Side-chain replacements in a minibinder against D-aminoacyl-tRNA deacylase

The target is a bacterial D-aminoacyl-tRNA deacylase: MKFLIQKVKNIKIESDLEDVYPNNILLIYIGVGRGDEKKNLEEIVSFLENLQIIDENNKFLRKLKEVKPTLIFISNITLLASFEKGRINFNQALEPKLAKEIYEKLIGIFKKRNYQVFSKEFGSYLEITSTNIGPINFFIEI

The starting binder is: SSEAEAERVQTLFNEAMDLLQQLFKKQMREAGGKLSKKEIKKRAKKTANQIQEAKENGDADALIKMIASLKKQLQ

Backbone model:
């Protein structure tokens, strides 16, 4: 499972029902791949929350679970892109129905662990405006 | 324990933010009355940052007061 995690501020995600976001947020893109249906989602979330990815004055000393910044989840199939002779394919992406279920379950686990969570519908086509702080961008594959 | 107090503060933060979302959506639905959509967004963002600040300071009492104020505005 692929995660792209960004530290952002002033995020705006265009929709008819806009949400209000605080300034201390992590924007998390999720690519659900083939084989992820066999993985333990509780263990994946535990692994993520124990990562020292909290930026404090350009130092990474605290784990995600120690701060619990607000999380915004977005599904993102392009993280699963493969290229052959310049041609794109998504053969490594899990079947959409199963991928949606895994995406929703993973988000639900973060909610149960007392995180403030926002998410967009699986497979949404979105326009996102934000300021990437740092820039801090983590690519994590589990 | 300090872990228990941090968890309590996080729970209060989550409640305050959920109430703010409800109020914001209610006000946006009713826009065209006393406040413009632009002013509603500006006030909601300011309140969200105040709630975040209270959490960062571990200020459970401030969060409790903000929750009470948000509940009153939703009535």
């Amino acid at each position: 499972m692929k995660f792209l995690i960004q530290k952002v501020k002033n995020i705006k995600i265009e929709s008819d029902l806009e949400d209000v976001y605080p300034n201390n947020i992590l924007l998390i893109y999720i690519g659900v791949g083939r084989g992820d249906e066999k993985k333990n989602l509780e263990e994946i979330v535990s692994f993520l929350e124990n990562l020292q990815i909290i930026d404090e004055n350009n130092k990474f000393l605290r784990k995600l679970k120690e701060v619990k910044p607000t999380l915004i989840f977005i599904s993102n199939i392009t993280l699963l892109a493969s290229f052959e002779k310049g041609r794109i394919n998504f053969n490594q992406a899990l079947e959409p129905k199963l991928a949606k279920e895994i995406y929703e379950k993973l988000i639900g686990i973060f909610k149960k662990r007392n995180y403030q969570v926002f998410s967009k519908e699986f497979g949404s086509y979105l326009e996102i405006t934000s300021t990437n702080i740092g820039p801090i961008n983590f690519f994590i594959e589990i | 324990s300090s872990e228990a107090e941090a968890e309590r503060v996080q729970t209060l933060f989550n409640e305050a933010m959920d109430l703010l979302q409800q109020l914001f959506k209610k006000q946006m639905r009713e826009a065209g009355g006393k406040l413009s959509k632009k002013e509603i967004k500006k006030r909601a963002k300011k309140t969200a940052n105040q709630i975040q600040e209270a959490k960062e300071n571990g200020d459970a009492d401030a969060l409790i007061k903000m929750i009470a104020s948000l509940k009153k505005q939703l009535q």

All structures and effects on binding described here are computed predictions, presumably reasonable but not measured.

The N14H+K25R variant is predicted to bind the target less avidly than its parent, the starting design. On the binder's first helix, N14 hydrogen-bonds to target N114 and to the backbone of N114 and Q116, whereas histidine merely rests against Q116. R25 keeps the salt bridge to target D19, but binder E7 loses its bridge to target K68. The lost polar contacts are a plausible cause, although the replacements are not tested separately.

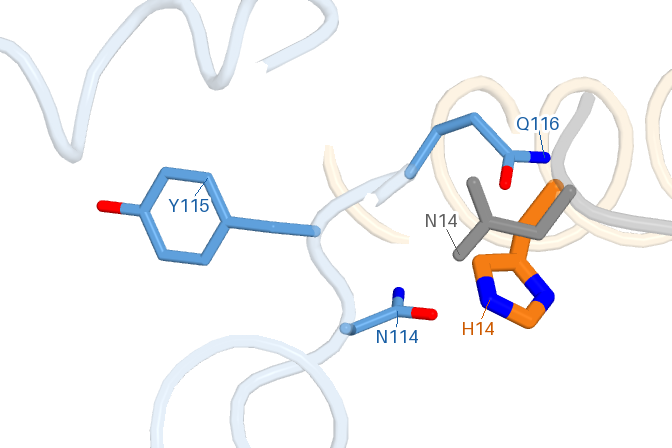
N14H near target N114, Y115 and Q116, with the old side chain gray, the new one orange and target residues blue. Only one of the repeated predictions is pictured each time, with dashes for its possible hydrogen bonds; a bond that most other predictions lack is treated as absent in the text.

Modeling suggests that with Q21N+R29K the binder gains affinity. The shorter amide at position 21 still hydrogen-bonds to the backbone of target V20 and lies against V20 and F118, while position 29 has no lasting target contact before or after. The contacts do not explain the gain. This variant becomes the parent.

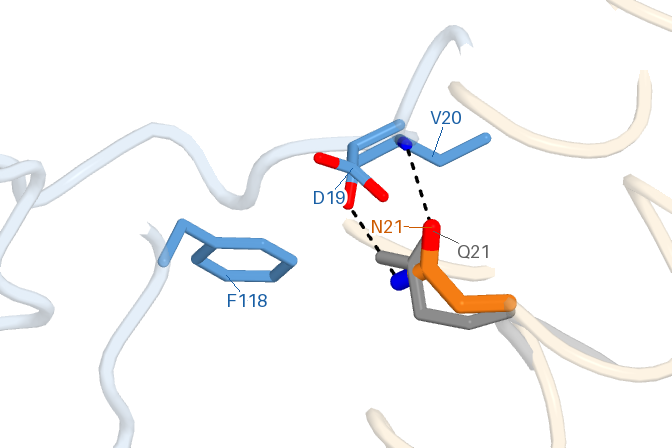
Q21N beside target D19, V20 and F118.

The binder with Q10E+F24D is predicted to be a far weaker hit than the parent. Position 10 keeps its contact with target K68 but loses N114. F24 lies against target E18 and V20, whereas aspartate reaches only V20, and the salt bridge from binder K41 to E18 disappears. Trading an aromatic ring for a negative charge beside an acidic loop may account for much of the loss.

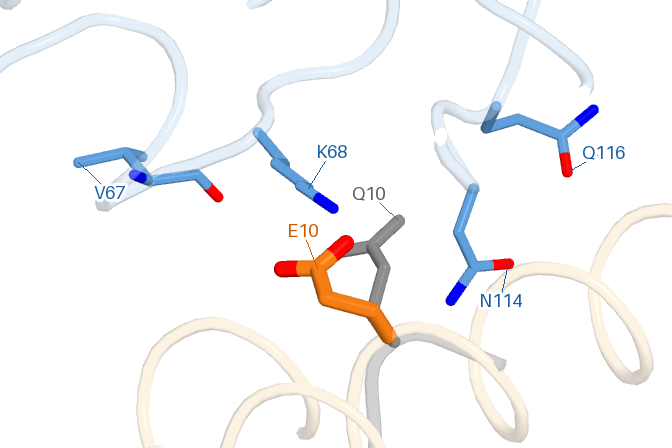
Q10E with target V67, K68, N114 and Q116.

If A4E+T11S is made, the parent is expected to be outperformed. Position 4 makes no steady contact as either residue, and serine at 11 keeps threonine's hydrogen bond to target N114. The unchanged contacts offer no explanation, and both replacements are carried forward.

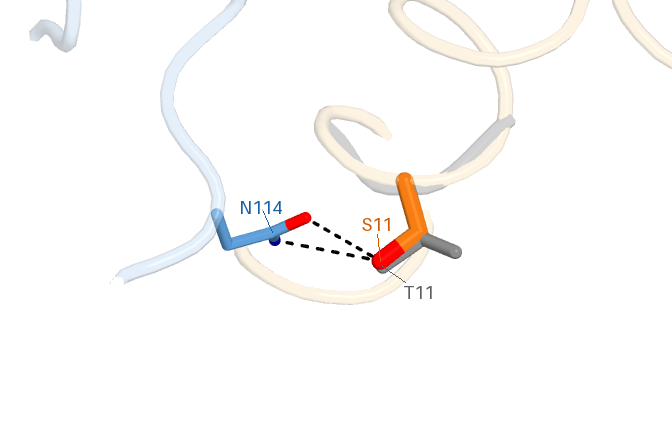
T11S next to target N114.

The K45N variant is expected to bind about as well as the parent, which is kept. K45, on the binder's second helix, hydrogen-bonds to target N23 and the backbone of Y21, while the shorter asparagine only grazes V20. Those bonds apparently add little, perhaps because water satisfies the same groups equally well.

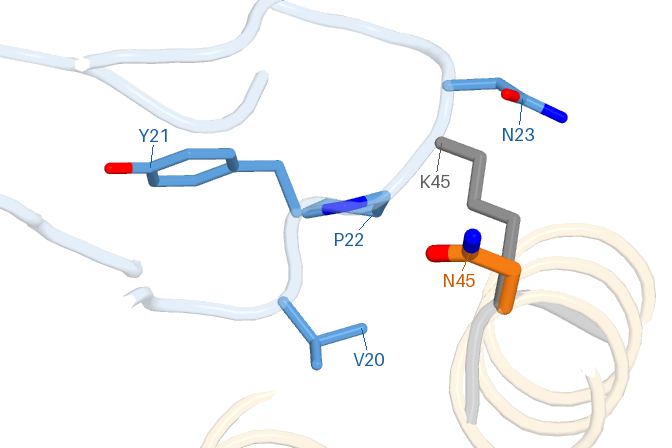
K45N alongside target V20, Y21, P22 and N23.

Modeling suggests that N14L costs the binder affinity. Leucine is close to asparagine in size and settles against target N114, Y115 and Q116, but its side chain cannot form hydrogen bonds. The bond from binder D18 to target Q116 also goes. Nonpolar contact seems a poor substitute for an amide paired with this loop's backbone.

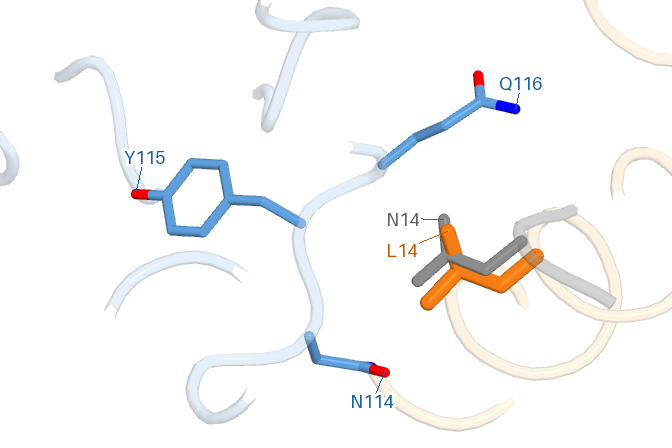
N14L against target N114, Y115 and Q116.

With M17I, the binder is a stronger predicted hit than the parent. Methionine on the first helix touches target P22 and Q116; isoleucine keeps these and adds F118. Binder N14 gains a backbone hydrogen bond to Q116, and binder Q52 shifts from target P22 to N23. A branched, less flexible side chain may fit this largely nonpolar patch more snugly. The variant becomes the parent.

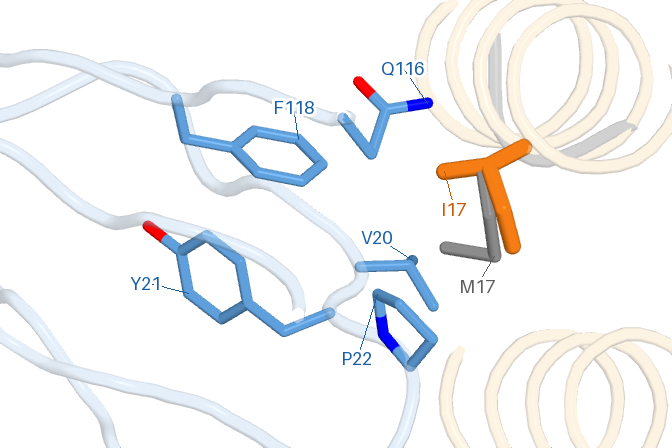
M17I among target V20, Y21, P22, Q116 and F118.

If N21R+A44F is introduced, the parent is expected to remain much the better binder. Arginine touches target F118 but gives up asparagine's hydrogen bond to the V20 backbone, and binder I17 loses contact with F118. On the second helix, F44 meets V20 as alanine did. Enlarging both residues probably crowds this region, though their shares of the loss are unknown.

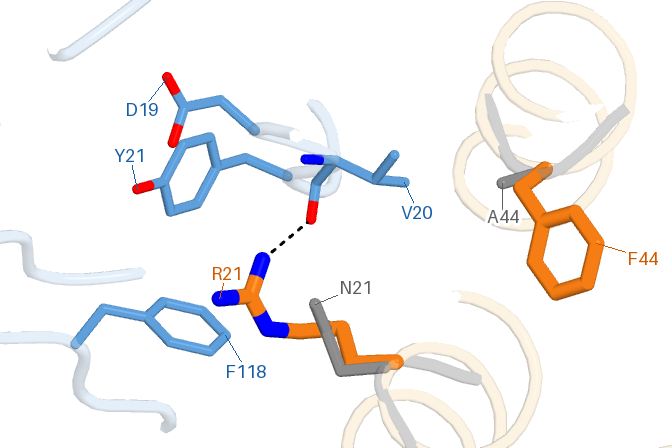
N21R+A44F around target D19, V20, Y21 and F118.

The I17L variant is predicted to bind less avidly than the parent. Leucine touches the same target residues, P22, Q116 and F118, while binder Q52 moves back from target N23 to P22. Since the side chains are isomers, the difference suggests that shape matters here, beyond simply reaching F118.

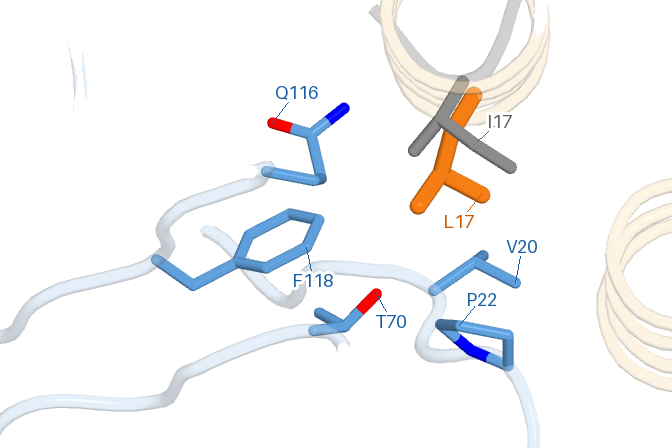
I17L with target V20, P22, T70, Q116 and F118.

Modeling indicates that the binder loses affinity upon E7A+N14Q. Alanine retains the backbone hydrogen bond to target N114 but loses glutamate's side-chain bond to it and the salt bridge to K68. Glutamine bonds to the backbone of target Y115 in place of N114 and Q116. The longer amide may be out of register with the loop, but either replacement could be responsible.

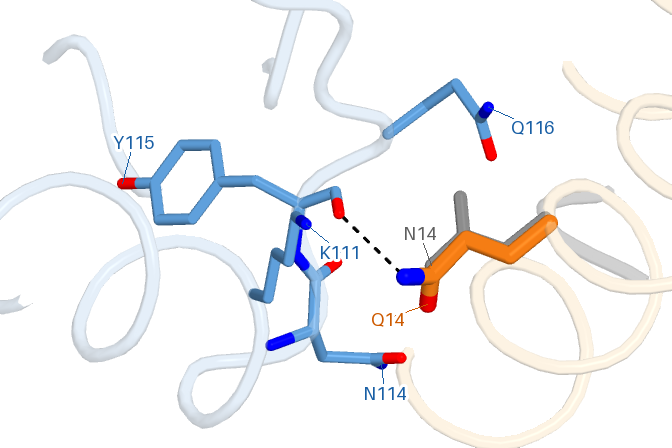
N14Q near target K111, N114, Y115 and Q116.

The binder with S11T is predicted to be a hit comparable to the parent, so serine stays. Either hydroxyl hydrogen-bonds to target N114, and the extra methyl group seems immaterial. This reversal hints that the earlier gain from A4E+T11S owes something to E4, although the parent has changed since then.

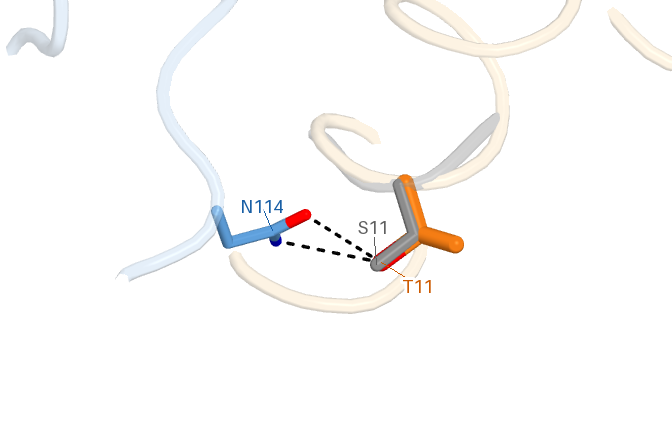
S11T beside target N114.

If L20I+K25W is made, the parent is predicted to bind far better than the variant. Binder L20 only brushes target V20, and isoleucine makes no steady contact. Tryptophan lies against target L17 and E18 and reduces the D19 salt bridge to a hydrogen bond, while binder F24 and K41 both lose hold of E18. The bulky, neutral ring may disrupt charge pairing along this acidic stretch.

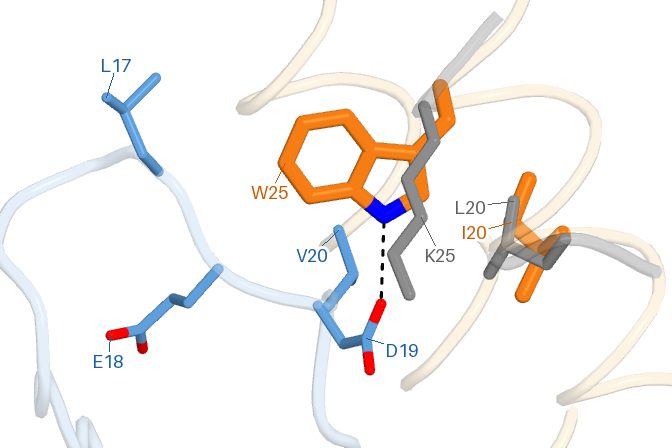
L20I+K25W with target L17, E18, D19 and V20.

The N14L variant, now made in the parent carrying I17, is again predicted to bind less avidly. Leucine once more exchanges hydrogen bonds for simple contact with target N114, Y115 and Q116, and binder I17 also parts from target F118. The repeat strengthens the inference that this site needs asparagine's polar geometry.

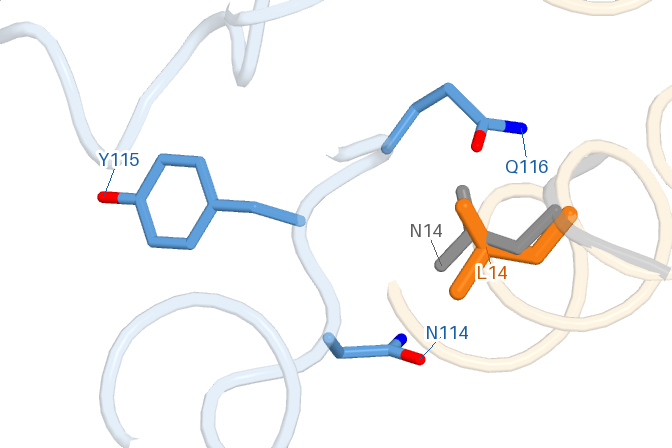
N14L facing target N114, Y115 and Q116.

Modeling suggests that with E7F+K41R the binder retains its affinity, and the parent is unchanged. Phenylalanine gives up the salt bridge to target K68 but lies against N114 and keeps the backbone bond to it. Arginine preserves the bridge to target E18 and adds close contact. The K68 bridge thus appears dispensable, unless the new contacts compensate for it.

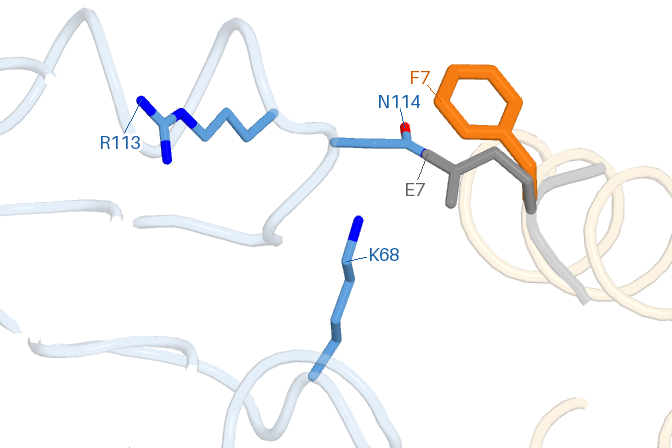
E7F near target K68, R113 and N114.

With K45Y, the binder is a comparable hit in the prediction, and the replacement is not adopted. Tyrosine leans on target V20 in place of lysine's hydrogen bonds to Y21 and N23. Together with K45N, this suggests that position 45 tolerates quite different sizes and chemistries.

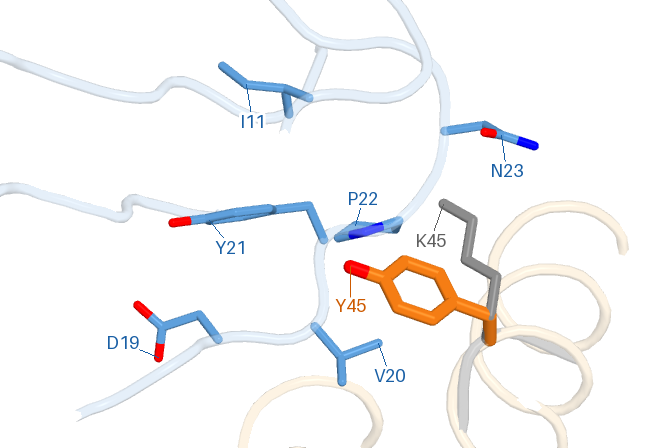
K45Y alongside target V20, Y21, P22 and N23.

If K55R is introduced, the parent is expected to remain the better binder. From the second helix, both lysine and arginine hydrogen-bond to the backbone of target V67 and K68, so the contacts do not explain the loss. Lysine's compact ammonium group may suit these carbonyls better than a broad guanidinium does.

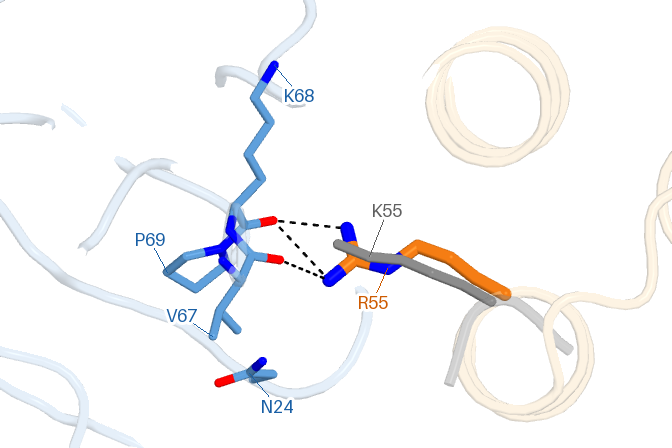
K55R with target N24, V67, K68 and P69.

The A48K+Q52Y variant is expected to bind much less avidly than the parent. Binder A48 sits just within reach of target V20, Y21 and P22. Lysine adds hydrogen bonds to N23 and the Y21 backbone, while tyrosine at 52 loosens the contact with N23. Binder K41, A44 and K45 all lose interactions, which suggests that added bulk disturbs the seating of the second helix.

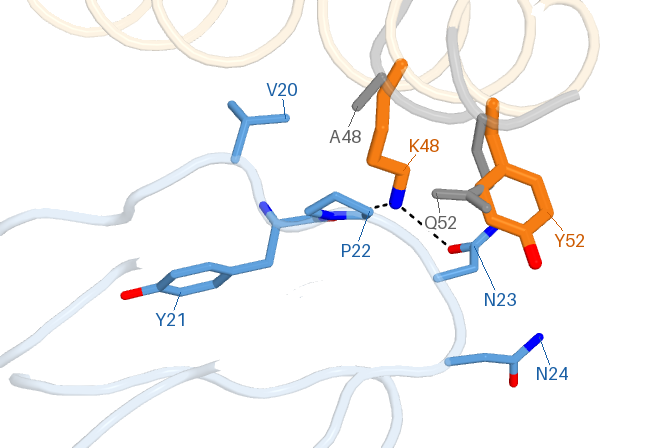
A48K+Q52Y beside target residues V20 through N24.

Modeling suggests that A48Y alone causes a large loss of affinity. The ring presses against target Y21 and P22, which alanine only skims, but binder F13 and I17 lose P22, and binder N21 loses its bond to the V20 backbone. A large residue here seems to win its contacts at the expense of the first helix.

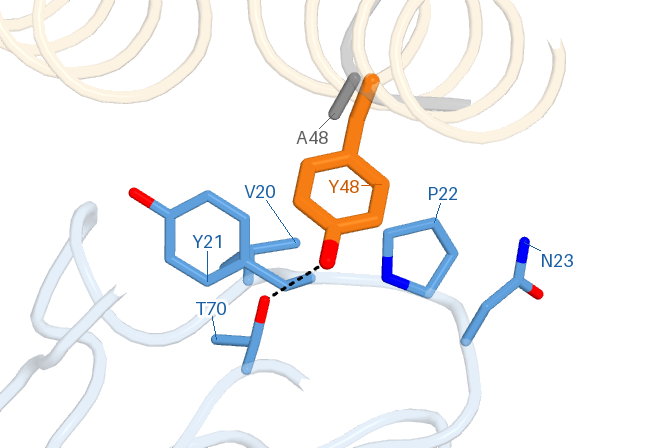
A48Y against target V20, Y21, P22, N23 and T70.

The binder with E7K+N49Y is predicted to be a far weaker hit than the parent. E7's bonds to target K68 and N114 vanish, as does N49's hydrogen bond to target N23, and neither new residue finds a steady partner. The binder shifts on the target, and its N14 loses hydrogen bonding to Q116. Repulsion between K7 and target K68 may contribute, as may the bulk of tyrosine.

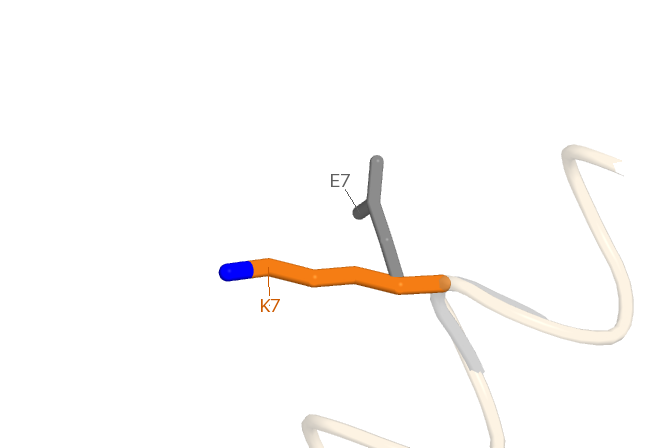
E7K, with the old binder laid onto the new pose and no target residue near enough to draw.

The best design overall carries A4E+T11S+M17I+Q21N+R29K. It has a confidently modeled interface and is predicted to bind far better than the starting design.

Its sequence is: SSEEEAERVQSLFNEAIDLLNQLFKKQMKEAGGKLSKKEIKKRAKKTANQIQEAKENGDADALIKMIASLKKQLQ

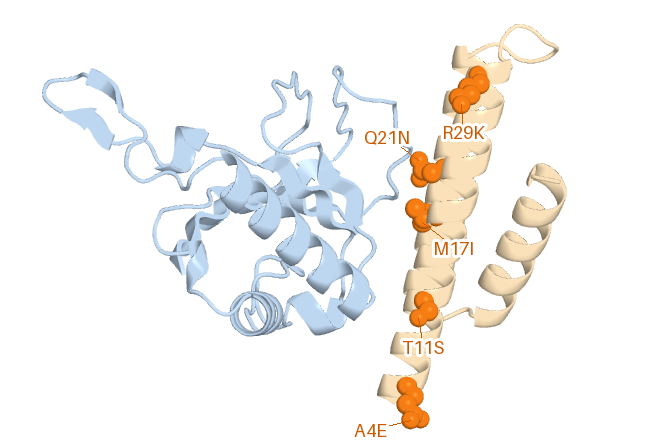
The final complex, with the target pale blue, the binder pale orange and side chains that differ from the start as orange spheres.

The predictions favor a first helix that combines short amides with closely fitted nonpolar side chains. Binder N14 bonds to the target loop from N114 to Q116, and every variant that replaces it fares worse. N21 bonds to the backbone of target V20. Between them, position 17 meets target P22, Q116 and F118, where isoleucine is preferred to methionine or leucine. Serine and threonine serve about equally at position 11.

Around this center, the favored designs keep binder F24 against target E18 and V20, with positive charges at 25 and 41 facing target D19 and E18. On the second helix they keep a small residue at 48 and lysine at 55. Binder A44, N49 and Q52 also remain, though each is tested only alongside another replacement. Position 45 is permissive, and position 7 accepts phenylalanine, at least together with R41.

The predictions argue against bulk at position 48 and, less certainly because the replacements come in pairs, against large residues at 21, 25 and 44, an acid at 24 and a positive charge at 7. On this target, a larger side chain's new contacts often come at the cost of those its neighbors already make.